Biochemist: How does an antibody grip a site where an acidic helix lies beside aromatic strands and scattered positive charges? The target is an Arm DNA-binding domain-containing protein from Pseudomonadota.

Target: MLTDKACRQAKGVEKPYKLSDARGLYLYVTPTGFRSWRWKYRFAGKEKRLTFGPYPDITLAKAREQRDDAA

Starting antibody Fv: VH: EVKLVESGGGLVAPGGSLKLSCAASGFTVNSYLMSWVRQTPEKRLEWVAYILAYVNVAYYPDTVKGRFTISRDNAKNTLYLQMSSLKSEDTAIYYCIRRRGSRVYWGQGTTLTVSS VL: DVLMTQTPLSLPVSLGDQASISCRSSQTVYDEDFGYMIEWYLQKPGQSPKLLIYRVSNRASGVPDRFSGSGSGTDFTLKISRVEAEDLGVYYCFQKSVESYTFGGGTKLEIK

Here is the predicted structure of the unmutated complex.
Amino acid sequence: MLTDKACRQAKGVEKPYKLSDARGLYLYVTPTGFRSWRWKYRFAGKEKRLTFGPYPDITLAKAREQRDDAA
Amino acid sequence: EVKLVESGGGLVAPGGSLKLSCAASGFTVNSYLMSWVRQTPEKRLEWVAYILAYVNVAYYPDTVKGRFTISRDNAKNTLYLQMSSLKSEDTAIYYCIRRRGSRVYWGQGTTLTVSS
Amino acid sequence: DVLMTQTPLSLPVSLGDQASISCRSSQTVYDEDFGYMIEWYLQKPGQSPKLLIYRVSNRASGVPDRFSGSGSGTDFTLKISRVEAEDLGVYYCFQKSVESYTFGGGTKLEIK
Repeated sequence: MLTDKACRQAKGVEKPYKLSDARGLYLYVTPTGFRSWRWKYRFAGKEKRLTFGPYPDITLAKAREQRDDAA
Repeated sequence: EVKLVESGGGLVAPGGSLKLSCAASGFTVNSYLMSWVRQTPEKRLEWVAYILAYVNVAYYPDTVKGRFTISRDNAKNTLYLQMSSLKSEDTAIYYCIRRRGSRVYWGQGTTLTVSS
Repeated sequence: DVLMTQTPLSLPVSLGDQASISCRSSQTVYDEDFGYMIEWYLQKPGQSPKLLIYRVSNRASGVPDRFSGSGSGTDFTLKISRVEAEDLGVYYCFQKSVESYTFGGGTKLEIK
């Protein structure tokens, strides 16, 4: 499970990376340090993704609500 | 008390346009997944749009994609459905719906008739 | 898209009877994280639909325990153990996914 502290402290590194929460939600972090919420889900046997918006405008709590609404 | 009041329905000729409104009270529209579902004269229920909480990200079925636009005005606490290129198949009662996870609230509906 | 086929179209009953309504999806709708996102709605005459059951078998707030849902794979069932007059109306099954929301065609529960 992801924490507010981990989201706040996430910084860009050489390659983009993700910080996973639960049930397909993760924070995507670019090399420049841009952070955005993505949600990985499966549809018709295929893996797909939604973008829920930028951190910190969209907090961890709001992103979790968006995941649960969309699921 | 949560209230959803749809308005703006009426009679429109094929090819016409109409904007439906859903005035919300008792909650903030921006904080919920909001959607429109219609009920045809044959009593079938069809989803036509939803918009995610907090962001302007919206989804539509192929039947209305490109013709309908869901939006909200946070200052007025109101959800909209802008409809264009209307067809007789769009004749229905249109319901505004609020979702939070598995909790769902339906408005009372507004009627659109598309006819010559 | 996922088609939802609902049977029967009309279900005449006497008060106190058990009622059973079937809903079949055209493909499995199972999600590893969320399970089956299947809902059941009741629309009484002159009213908008109201949620009865979510995630296959969970009763919504205020829904009497005579309503129960079950199912897996592609087959889902709503049962009413003892039909009361307030239960009359049209029942709809519903599946939701990010890209597609689909309702069944409806089952009218009515008095014989």

Structural biologist: It has to reconcile charged groups that favor water with nonpolar surfaces that favor burial. All structures and binding effects here are inferred by computation, not measured. H: and L: mark the antibody's heavy and light chains, each numbered sequentially; unprefixed residues are the target's.

Biochemist: The first variant combines H:p.Arg103Ser, at a position without lasting target contact, and L:p.Lys96Arg, where lysine hydrogen-bonds to the Asp69 and Ala71 backbone. Suppose I claim it binds better. Do you agree?

Structural biologist: I disagree; it is predicted to bind worse. Arginine keeps both bonds and serine makes no steady contact, so the contacts don't explain the loss. The parent sequence, meaning the best so far, stays unchanged.

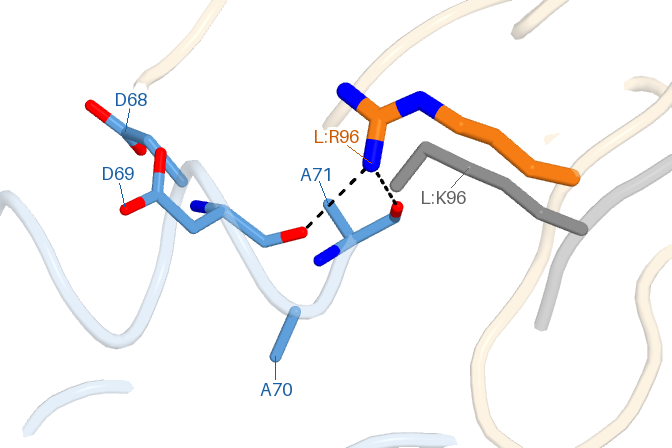
L:p.Lys96Arg near Asp69 and Ala71, with the old side chain gray, the new one orange and target residues blue. These views use one predicted model apiece and draw its polar contacts as dashes; a bond that most other predictions lack is treated as absent in the text.

Biochemist: Say whether L:p.Lys96Leu, replacing that same backbone-binding lysine, raises binding.

Structural biologist: It doesn't; predicted binding falls sharply, and no reliable pose emerges. Leucine's side chain cannot donate hydrogen bonds, which probably leaves the helix end untethered.

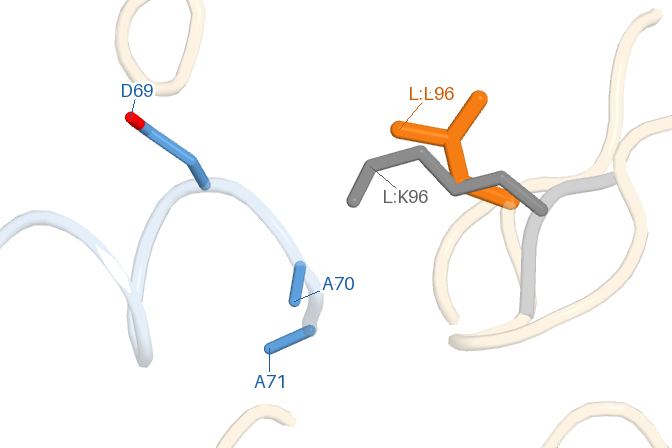
L:p.Lys96Leu laid onto the parent's pose, beside Asp69, Ala70 and Ala71.

Biochemist: Evaluate H:p.Ala53Asn with L:p.Phe34Met. The alanine's backbone bonds to Gln66, while the phenylalanine lies against Arg23, Trp39, Arg67 and Ala71.

Structural biologist: Computed affinity decreases. Asparagine keeps the backbone bond and adds a hydrogen bond to Asp69, but methionine only grazes Arg23 and Ala71. Losing the ring's broad packing may outweigh the gain, though neither swap is isolated.

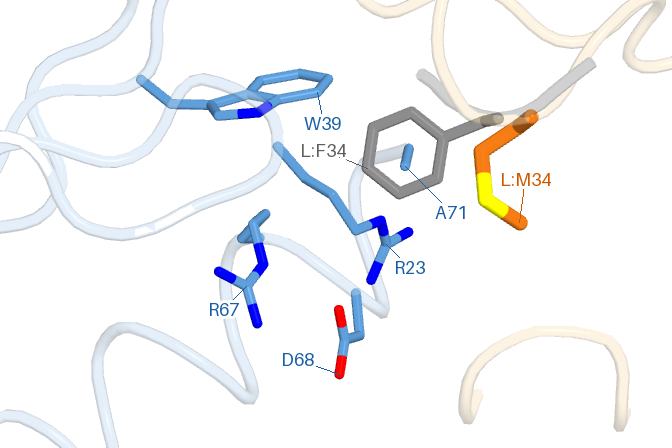
L:p.Phe34Met among Arg23, Trp39, Arg67 and Ala71.

Biochemist: H:Leu33, in CDR-H1, rests against Asp69. What's H:p.Leu33Ser likely to do to binding?

Structural biologist: The prediction is a large loss, with no dependable placement of the antibody. Serine is presumably too small and polar to replace leucine's packing against the helix.

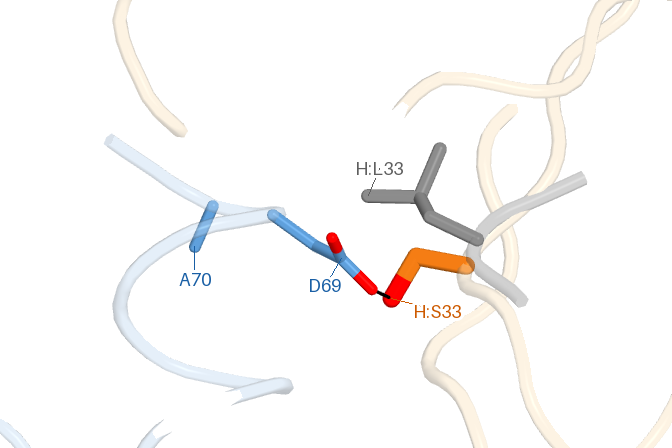
H:p.Leu33Ser beside Asp69 and Ala70.

Biochemist: L:Asp31, in CDR-L1, has no persistent target contact. My claim is that L:p.Asp31Asn beats the parent sequence. Agree or disagree?

Structural biologist: Agree; it binds better in the model and becomes the parent sequence. Asparagine makes no steady contact either, but nearby L:Phe34 now touches Asp68. Removing a negative charge may ease the approach to the acidic helix or subtly reshape the loop.

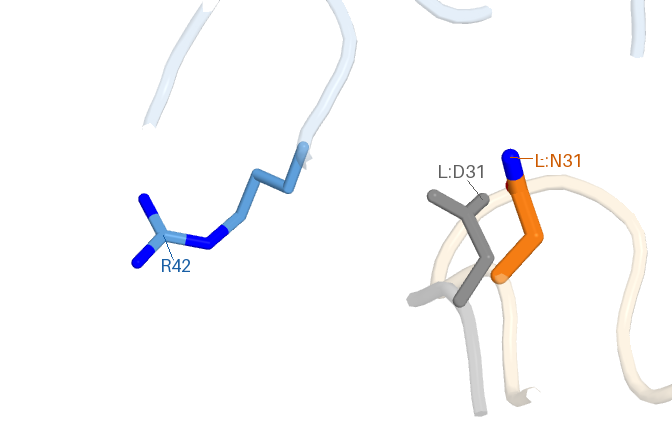
L:p.Asp31Asn shown with Arg42.

Biochemist: Say whether H:p.Gly101Arg with L:p.Tyr101Arg raises binding. The glycine's backbone bonds to Asp69, which the tyrosine just brushes.

Structural biologist: It is predicted to, and both swaps carry forward. H:Arg101 keeps the backbone bond, lies along Glu65 and Asp68, and forms a salt bridge with Asp68. L:Arg101 hydrogen-bonds to the Ala70 backbone. Elsewhere, L:Asp33 gains a backbone bond to Arg23, while L:Lys96 releases Asp69. Positive charge plausibly suits both the helix's carboxylates and the carbonyls at its end, but I can't divide the credit.

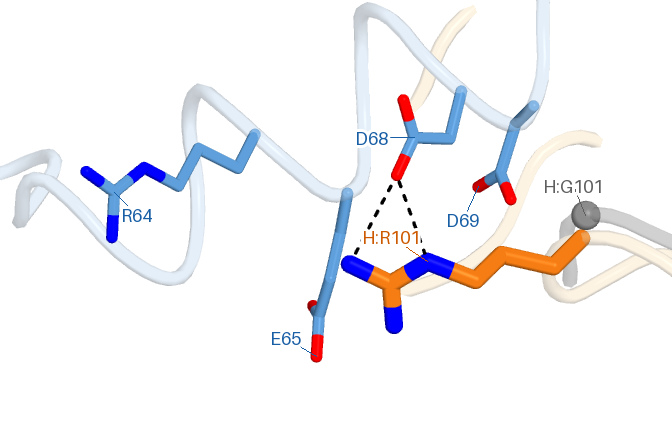
H:p.Gly101Arg alongside Glu65, Asp68 and Asp69.

Biochemist: Evaluate H:p.Tyr54Asn plus H:p.Arg100Pro. The tyrosine covers Ile58, Lys62 and Gln66; the arginine forms salt bridges with Glu65 and Asp69.

Structural biologist: Modelled affinity decreases steeply. Asparagine touches Ile58 and bonds to Gln66, while proline hardly reaches Asp69. H:Arg101 also shifts its salt bridge from Asp68 to Glu65 and loses its bond to Asp69, and L:Arg55 comes close to the like-charged Arg23. Lost charge pairing, reduced packing and a proline-constrained loop could all contribute.

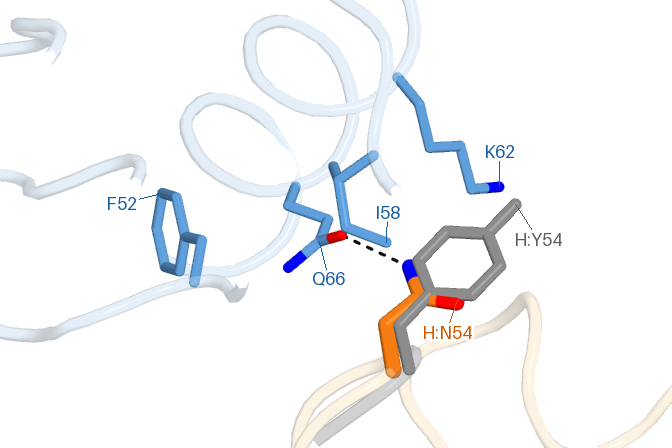
H:p.Tyr54Asn near Ile58, Lys62 and Gln66.

Biochemist: In CDR-H2, H:Leu52 now skims Leu50, Phe52 and Ala70, and H:Val55 contacts Phe52. What are H:p.Leu52Phe and H:p.Val55Ile likely to do together?

Structural biologist: They are expected to enhance binding, and both join the parent sequence. The new ring nestles against Leu50, Phe52, Gln66 and Ala70, while isoleucine retains the Phe52 contact. H:Leu33 and H:Tyr50 now reach Ala70, and H:Val57 reaches Leu50. The larger nonpolar pair seems to fill the space between strand and helix better.

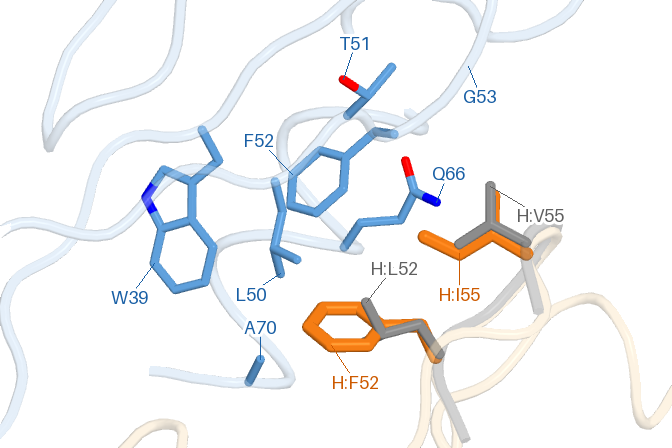
H:p.Leu52Phe and H:p.Val55Ile with target Leu50, Phe52, Gln66 and Ala70.

Biochemist: H:p.Tyr54Phe changes the ring on Ile58, Lys62 and Gln66, and H:p.Gly101Arg's Asp68-paired arginine is replaced through H:p.Arg101Leu. I claim this variant binds better. Agreed?

Structural biologist: No; it is predicted to bind worse. Phenylalanine preserves the ring's contacts. Leucine still touches Asp68 and keeps the backbone bond, but the salt bridge and Glu65 contact disappear, and H:Phe52 leaves Gln66. The missing charge is my main suspect, although the tyrosine hydroxyl could matter too.

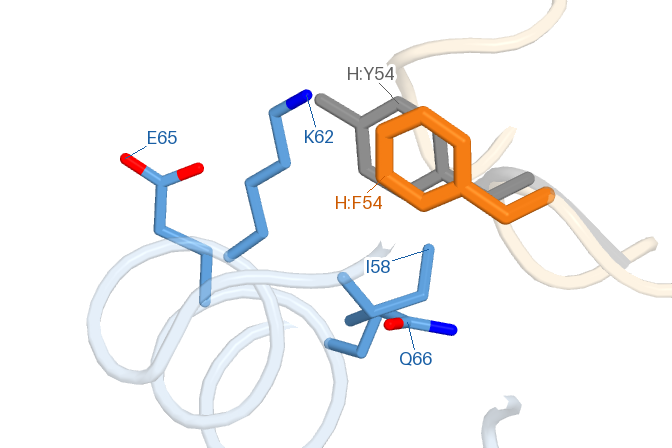
H:p.Tyr54Phe beside Ile58, Lys62, Glu65 and Gln66.

Biochemist: Say whether L:p.Lys96Asn with L:p.Val98Gly raises binding. In CDR-L3, the lysine bonds to the Ala71 backbone and the valine sits on Trp39 and Tyr41.

Structural biologist: It doesn't; computed binding drops greatly. Asparagine keeps the Ala71 bond, but glycine abandons both aromatics, and heavy-chain contacts with Ala70 and Gln66 thin out. Lost nonpolar cover is a likely cause, perhaps alongside the lost charge.

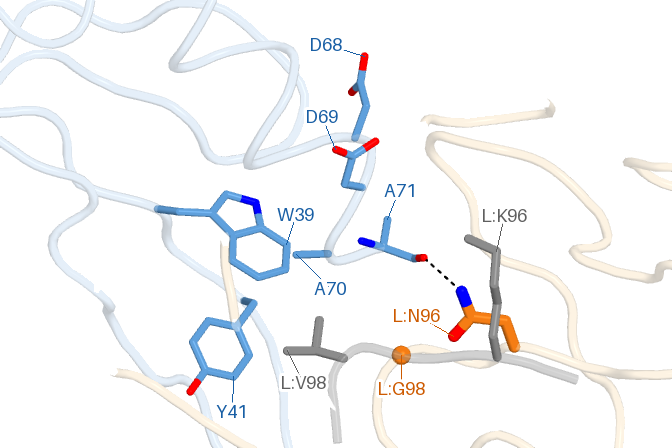
L:p.Lys96Asn and L:p.Val98Gly near Trp39, Tyr41 and Ala71.

Biochemist: Evaluate L:p.Ser100Gly with L:p.Arg101Tyr. The serine touches Phe43, and the arginine holds the Ala70 backbone.

Structural biologist: Predicted affinity decreases. Neither replacement keeps a steady contact, and the same heavy-chain packing loosens. New contacts elsewhere, including L:Ser97 on Phe43, apparently fail to compensate. This fits a useful role for L:Arg101 without isolating it.

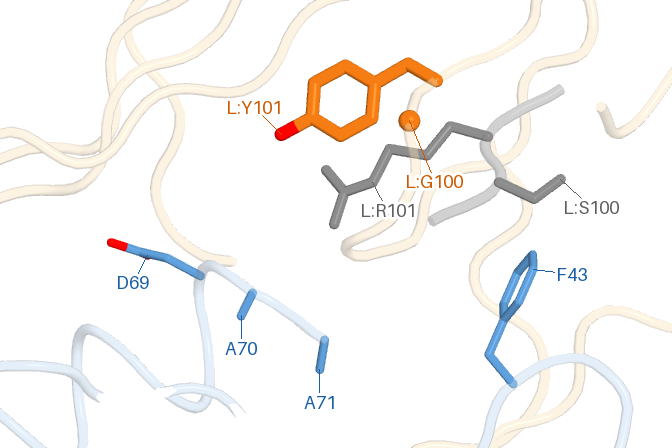
L:p.Arg101Tyr and L:p.Ser100Gly with Phe43, Asp69 and Ala70.

Biochemist: H:Tyr59 hydrogen-bonds to Tyr41, and L:Val98 meets Trp39 and Tyr41. What's H:p.Tyr59Phe with L:p.Val98Thr likely to do?

Structural biologist: Likely nothing; modelled binding is about equal, so the parent sequence stays. Phenylalanine trades the hydrogen bond for contact with Leu50. Threonine, shaped like valine, keeps both aromatic contacts and bonds to the Ala70 backbone. Gains and losses may cancel.

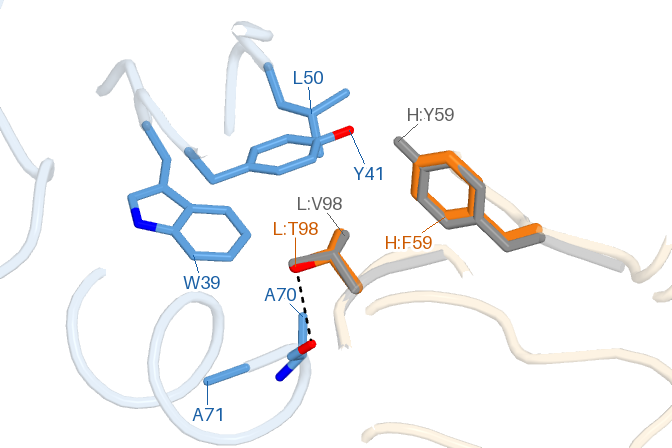
L:p.Val98Thr and H:p.Tyr59Phe among Trp39, Tyr41, Leu50 and Ala70.

Biochemist: H:p.Leu33His replaces the leucine on Asp69 and Ala70, and H:p.Ile55Val trims the side chain on Phe52. I claim the pair improves binding. Agree or disagree?

Structural biologist: Disagree; the prediction is far worse. Both positions keep their partners, and histidine adds a bond to the Gln66 backbone. However, H:Tyr50, H:Phe52 and H:Arg101 each lose a helix contact. The polar ring may disturb its neighbors' fit, though the smaller valine could contribute.

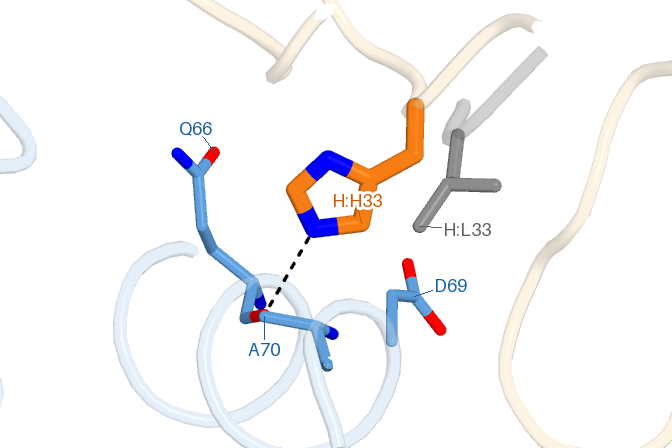
H:p.Leu33His near Gln66, Asp69 and Ala70.

Biochemist: Say whether L:p.Met37Phe plus L:p.Arg101Trp raises binding. The methionine leans on Ala71; the arginine bonds to the Ala70 backbone.

Structural biologist: It doesn't; it lowers predicted binding. Phenylalanine still meets Ala71, but tryptophan finds no lasting partner, and the heavy chain loses some helix packing. Both variants that put an aromatic in place of L:Arg101 fare worse, suggesting arginine suits the helix end, though each carries another swap.

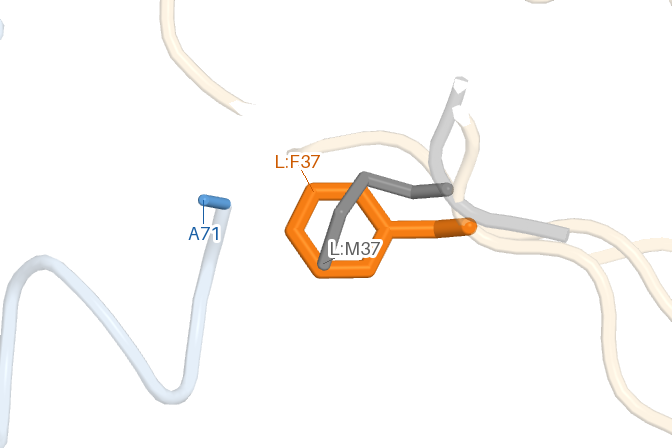
L:p.Met37Phe beside Ala71.

Biochemist: Evaluate H:p.Leu33Asp, at the leucine against Asp69 and Ala70.

Structural biologist: Computed affinity decreases drastically, leaving no trustworthy pose to inspect. Repulsion from Asp69 is plausible, but neutral serine also fares badly, as does the histidine variant, so losing a well-fitted nonpolar side chain is the likelier common cause.

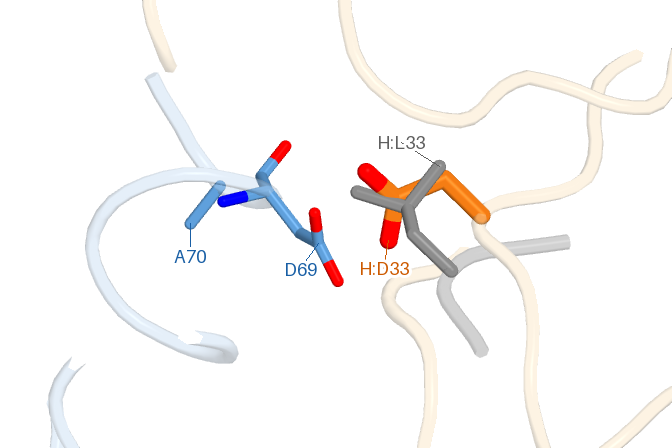
H:p.Leu33Asp next to Asp69 and Ala70.

Biochemist: Which design is best overall?

Structural biologist: The one carrying L:p.Asp31Asn, H:p.Gly101Arg, L:p.Tyr101Arg, H:p.Leu52Phe and H:p.Val55Ile. It is predicted to bind far better than the start, with a confidently modelled interface.

Final sequence: VH: EVKLVESGGGLVAPGGSLKLSCAASGFTVNSYLMSWVRQTPEKRLEWVAYIFAYINVAYYPDTVKGRFTISRDNAKNTLYLQMSSLKSEDTAIYYCIRRRRSRVYWGQGTTLTVSS VL: DVLMTQTPLSLPVSLGDQASISCRSSQTVYNEDFGYMIEWYLQKPGQSPKLLIYRVSNRASGVPDRFSGSGSGTDFTLKISRVEAEDLGVYYCFQKSVESRTFGGGTKLEIK

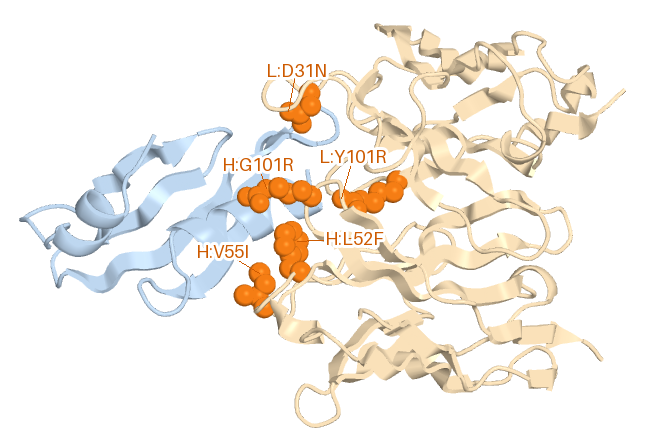
The whole final complex, with the target pale blue, the binder pale orange and side chains that differ from the start as orange spheres.

Biochemist: So what does this target want from a binder?

Structural biologist: The predictions favor positive charge along the acidic helix, with H:Arg100 and H:Arg101 engaging Glu65, Asp68 and Asp69, and L:Lys96 and L:Arg101 donating hydrogen bonds to the backbone at its end. Around these they favor snug packing: leucine at H:33, aromatics at H:52, H:54 and L:34, and branched side chains at H:55 and L:98. At L:31, neutral asparagine is preferred to aspartate.

They disfavor polar replacements for H:Leu33, leucine in place of L:Lys96, removing the helix-facing arginines, and stripping the cover from Trp39 and Tyr41. The evidence is clearest at H:33, L:31 and L:96, where swaps occur alone; the other preferences rest on paired swaps.